# Side-chain edits to a minibinder against the bS18 alanine N-acetyltransferase

The target is [ribosomal protein bS18]-alanine N-acetyltransferase from Gammaproteobacteria.

Target sequence: MTLTPHPSPSRVTTATGLELTFRPLASADIEVVMALEKQVQSHPWRRSSYDDCLTGRHHCWLAEHRGQLVGFVVVTWAAGDAELLNIAVAPNRQRQGVGQALLDLMLAQVKPFASMVFLEVRVSNHSAIAFYEREQFFELGQRPNYYPTARGREDALILARQL

Starting binder sequence: GLSDAEVEALLRKYGLGDVLAYYERIDDPEFKAFVKNIMNFFARELLYYRDDPEALQRIRNIKNRVLPLLKRYYEALLRARQ

Every structure and every effect on binding described here is predicted by computation, not measured.

## Step 1: N37S

N37S, in helix 3 of the binder, is predicted to stabilize the complex greatly. The asparagine hydrogen-bonds to the target's G80 backbone and to D81, and rests against D81 and M116. Serine keeps just the D81 hydrogen bond and the M116 contact. Since fewer contacts give a better result, the likely explanation is fit: a shorter polar side chain may reach D81 with less crowding. This variant becomes the baseline.

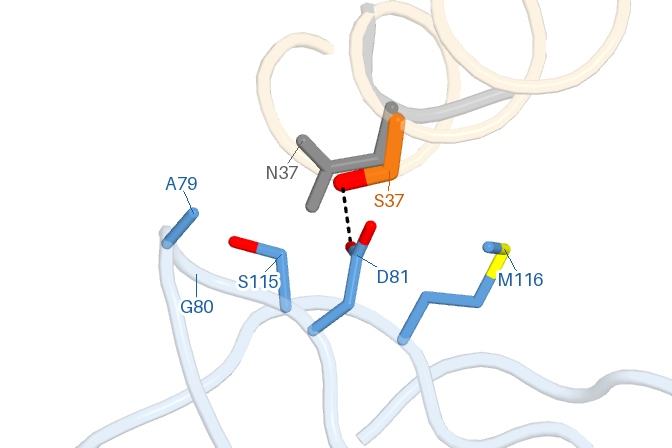
N37S, with the old side chain in gray, the new one in orange, and target residues A79, G80, D81, S115 and M116 in blue. The close-ups each come from a single predicted structure, whose polar contacts are dashed; the discussion ignores those that don't recur across predictions.

## Step 2: E45N

Further along helix 3, E45N is predicted to destabilize the complex. The glutamate forms a salt bridge with target R143, which the shorter, neutral asparagine reduces to a hydrogen bond. Binder R58 also loses its packing against target P144. A negative charge probably suits R143 better than polarity alone, and the baseline keeps E45.

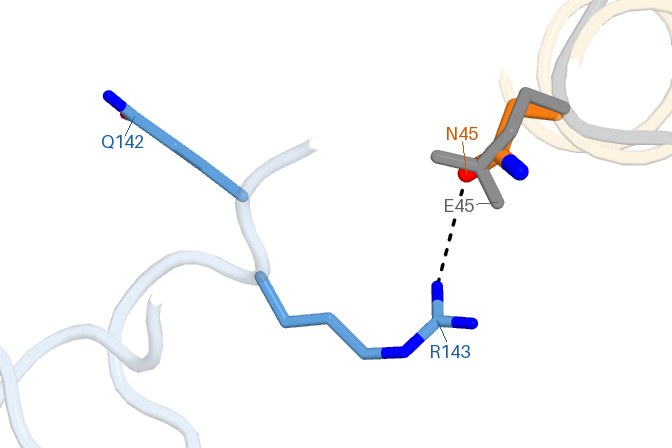
E45N beside target Q142 and R143.

## Step 3: F42W

The prediction for F42W, also in helix 3, is a more stable complex. Phenylalanine lies against target L140. Tryptophan preserves that contact and adds a hydrogen bond to the L140 backbone. Its indole ring carries an NH donor that phenylalanine lacks, so the gain plausibly comes from one side chain serving both the nonpolar and polar parts of L140. W42 joins S37 in the baseline.

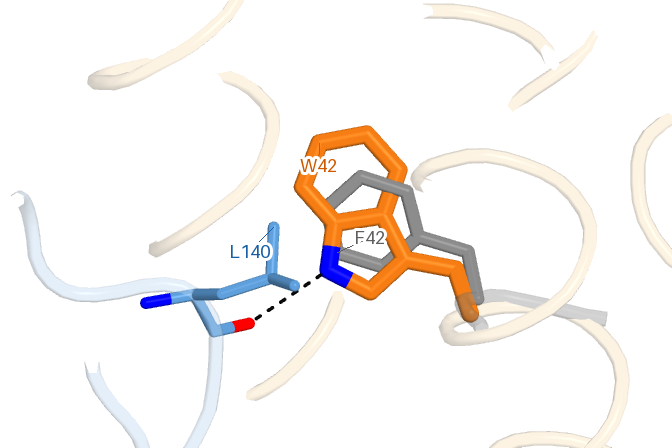
F42W next to target L140.

## Step 4: A33R

A33R leaves the predicted stability about where it was. Either residue at this helix 3 position only grazes S115, in a target loop, so the long, charged arginine finds no new partner. Binder Y73 picks up a contact with target Q162, to no evident benefit. The edit is not carried forward.

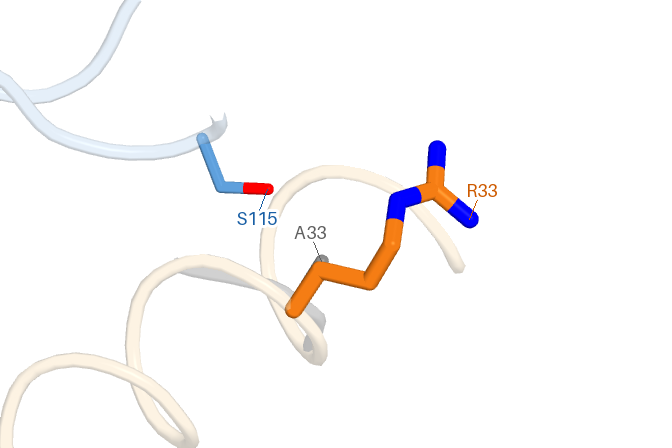
A33R near target S115.

## Step 5: Y49D

With Y49D in helix 3, the complex is predicted to be about as stable as the baseline. The tyrosine brushes target Q142, R143 and P144, while aspartate makes no lasting contact, even with the oppositely charged R143. The position seems too peripheral for either the ring or the charge to matter much. Y49 stays.

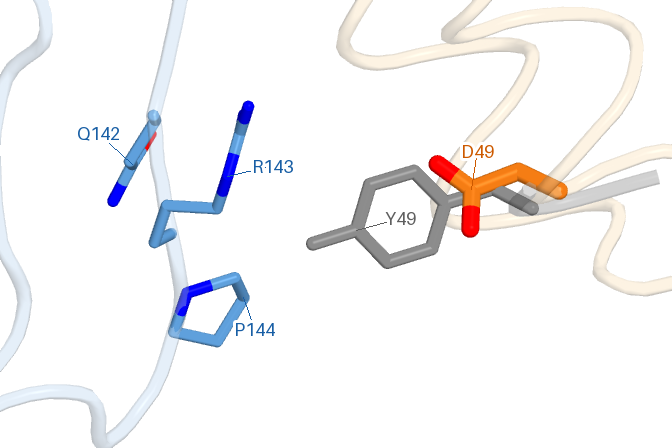
Y49D with target Q142, R143 and P144.

## Step 6: Y73M

In helix 4, Y73M is predicted to stabilize the complex. Tyrosine hydrogen-bonds to target Q162, whereas methionine touches it only lightly. The gains appear elsewhere on the helix, where binder I62 now packs against target E139 and binder L69 recovers the contact with target F138 seen in the starting design.

A flexible side chain in place of a rigid ring may let helix 4 settle closer to the target strand, which could outweigh the lost hydrogen bond. The baseline is now N37S+F42W+Y73M.

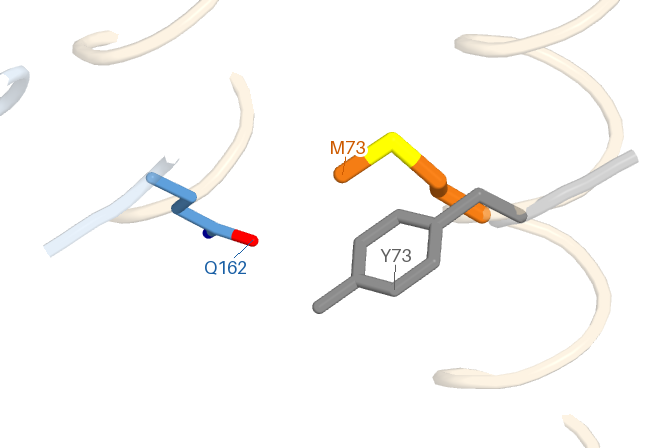
Y73M alongside target Q162.

## Step 7: F34L

F34L, back in helix 3, is predicted to destabilize the complex. The phenylalanine sits among target M116, F138, R161 and Q162. Leucine holds on to M116 and Q162 but no longer reaches F138 or R161, and the salt bridge from binder R44 to target D81 disappears.

New contacts from binder I38 to target F138 and from binder M73 to target Q162 do not make up the difference. Leucine is also hydrophobic, which suggests that the ring's size and flat shape matter here. The baseline retains F34.

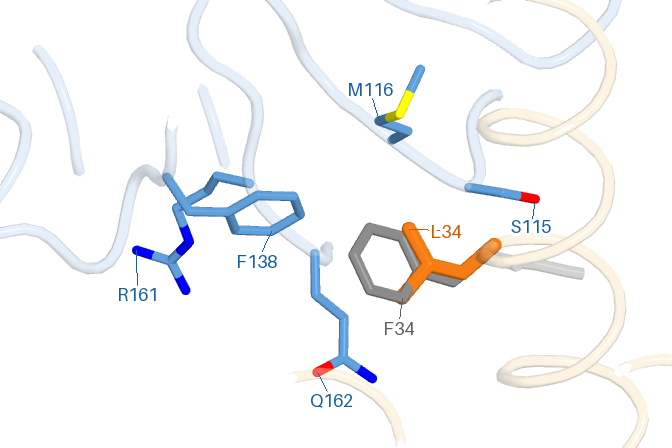
F34L among target S115, M116, F138, R161 and Q162.

## Step 8: K36R

No real change in stability is predicted for K36R. This helix 3 swap preserves the positive charge, and neither side chain engages the target in a sustained way. The bridge between binder R44 and target D81 is lost here too, apparently without cost, so its loss probably does not explain step 7. K36 remains in the baseline.

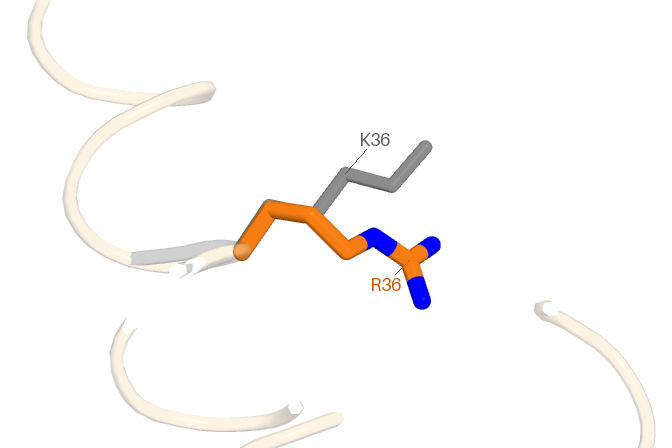
K36R, with no target residue close enough to be drawn.

## Step 9: A33R

Tried on the baseline that now includes M73, A33R again has essentially no predicted effect on stability. Arginine, like alanine, merely skims target S115. The same result in two backgrounds suggests that position 33 lies at the rim of the interface, with room for a large side chain but little for it to do. The alanine is kept.

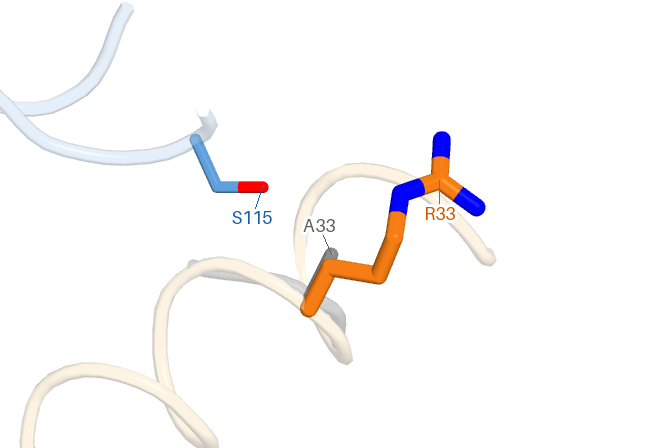
A33R and target S115.

## Step 10: F34S

A less stable complex is predicted for F34S. Serine hydrogen-bonds to the target's S115 backbone and to Q162, and still contacts M116 and Q162, but gives up F138 and R161. Nearby, binder I38 gains target M116 and F138, binder F41 gains target F118, and binder R44 loses its salt bridge. The new hydrogen bonds and packing seem a poor trade for the broad surface a phenyl ring covers, and the edit is dropped.

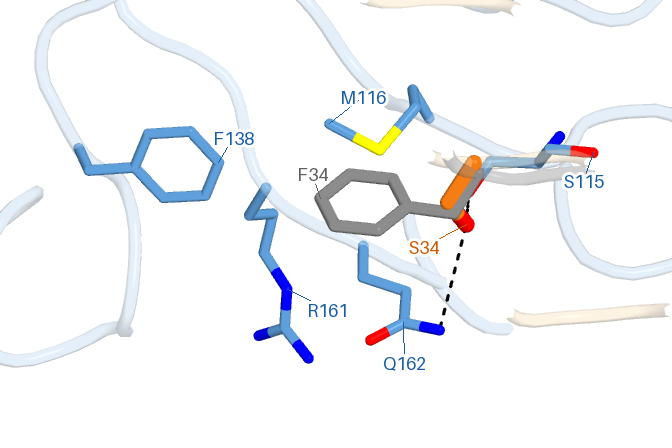
F34S with target S115, M116, F138, R161 and Q162.

## Step 11: F34M

F34M is predicted to destabilize the complex severely. Like leucine, methionine contacts target M116 and Q162 while missing F138 and R161. Binder I38, F41 and R44 change their contacts just as in step 10. A flexible chain presumably cannot stand in for the flat ring, though the contacts do not explain why methionine fares worse than leucine or serine. The baseline is unchanged.

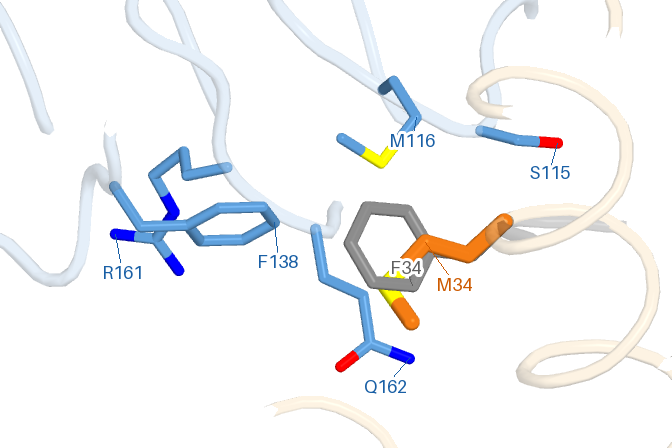
F34M surrounded by target S115, M116, F138, R161 and Q162.

## Step 12: V66Y

For V66Y in helix 4, the predicted destabilization is large. Valine packs against target F138. Tyrosine touches both F138 and L140, but binder F34 loses its own contact with F138. The likely reading is that the bulky ring crowds a patch shared by both helices and disrupts an aromatic pairing worth more than the added contact. V66 is retained.

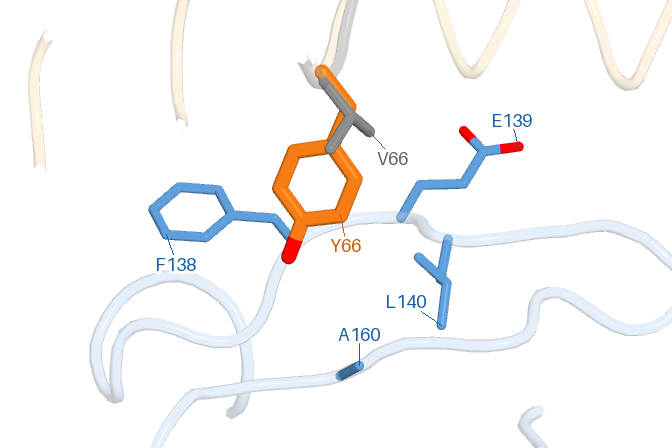
V66Y beside target F138, E139, L140 and A160.

## Step 13: R65N

R65N is predicted neither to stabilize nor to destabilize the complex appreciably. The helix 4 arginine forms a salt bridge with target E139, and asparagine has no persistent contact at all. Charge pairs can gain little overall because both partners must shed water, which may be the case here. The contacts alone do not show why this bridge is dispensable when the one from binder E45 appears to matter. R65 stays in the baseline.

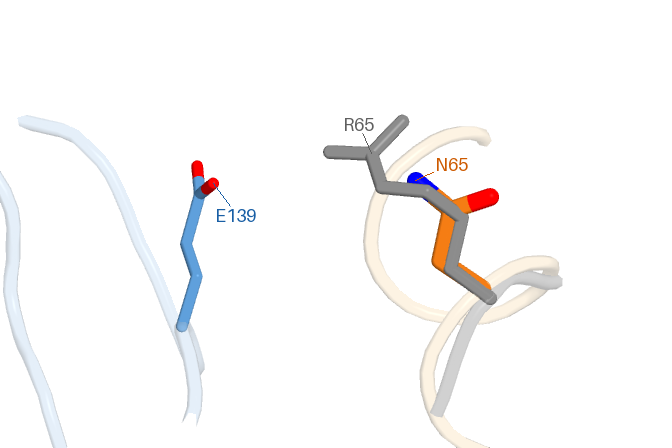
R65N near target E139.

## Step 14: F34V

The F34V edit is predicted to destabilize the complex. Valine contacts target S115, M116 and Q162 but falls short of F138 and R161. Binder I38, F41 and Y49 gain contacts with target M116, F118 and P144, respectively, while the binder's R44 salt bridge is lost again.

Leucine, serine, methionine and valine differ in size, shape and polarity, yet all lose F138 and R161. That points to these contacts as the ring's main contribution, and F34 is kept.

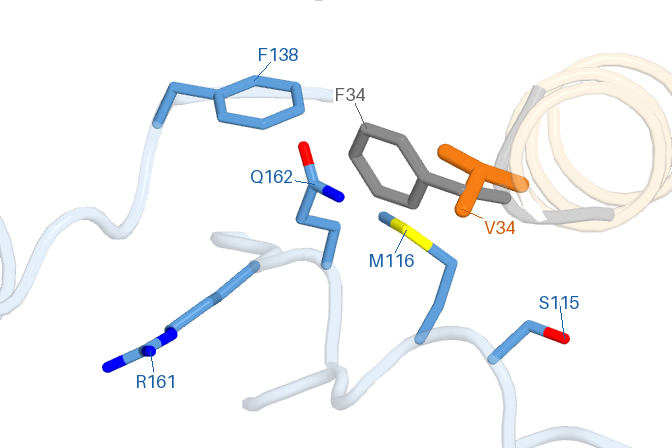
F34V among target S115, M116, F138, R161 and Q162.

## Step 15: S37A

Predicted stability holds roughly steady with S37A. Alanine keeps the packing against target M116 but has no hydroxyl to bond with D81. That hydrogen bond therefore seems to add little, and the large gain in step 1 more likely reflects a smaller side chain in place of asparagine. The baseline keeps S37.

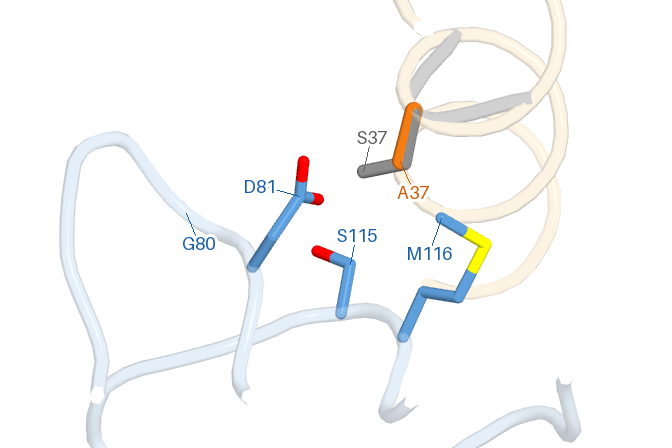
S37A with target G80, D81, S115 and M116.

## Step 16: R58K

R58K, in helix 4, is predicted to leave the complex about as stable as before. In this baseline the arginine makes only glancing contact with target Q142 and P144, and lysine with Q142 alone. The charge is conserved and there seems to be little interaction to lose. The edit is not adopted.

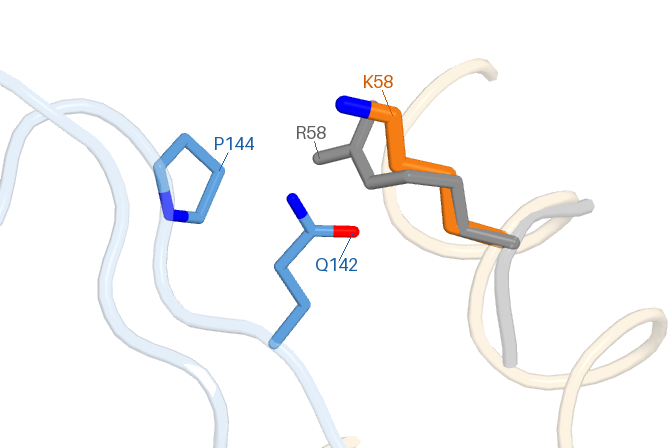
R58K next to target Q142 and P144.

## The resulting design and what the target wants

The best design overall is N37S+F42W+Y73M. It is predicted to form a far more stable complex than the starting binder, and its interface is modelled with confidence.

Final binder sequence: GLSDAEVEALLRKYGLGDVLAYYERIDDPEFKAFVKSIMNFWARELLYYRDDPEALQRIRNIKNRVLPLLKRMYEALLRARQ

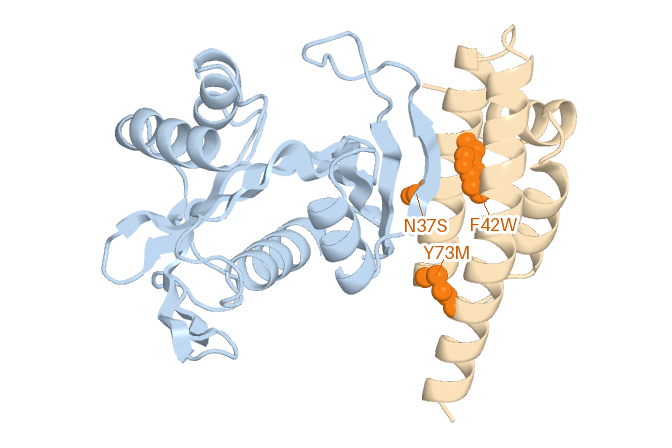
The whole final complex, with the target in pale blue, the binder in pale orange, and the side chains changed by N37S+F42W+Y73M as orange spheres.

The predictions favor a binder whose helices 3 and 4 cover the target's hydrophobic M116, F138 and L140. Binder position 34 does best as phenylalanine, which spans target M116, F138, R161 and Q162. Position 42 prefers tryptophan, which both packs against target L140 and bonds to its backbone. Binder I38, F41, I62, V66 and L69 complete the nonpolar face, although of these only V66 is varied here.

Around that core, the predictions favor a small residue at binder position 37, either serine or alanine, a glutamate at 45 opposite target R143, and methionine over tyrosine at 73. Binder positions 33, 36, 49, 58 and 65 tolerate the edits tried. The changes to avoid, as modelled, are replacing the ring at 34 with an aliphatic or small polar side chain, restoring asparagine at 37, neutralizing 45, and putting a bulky ring at 66.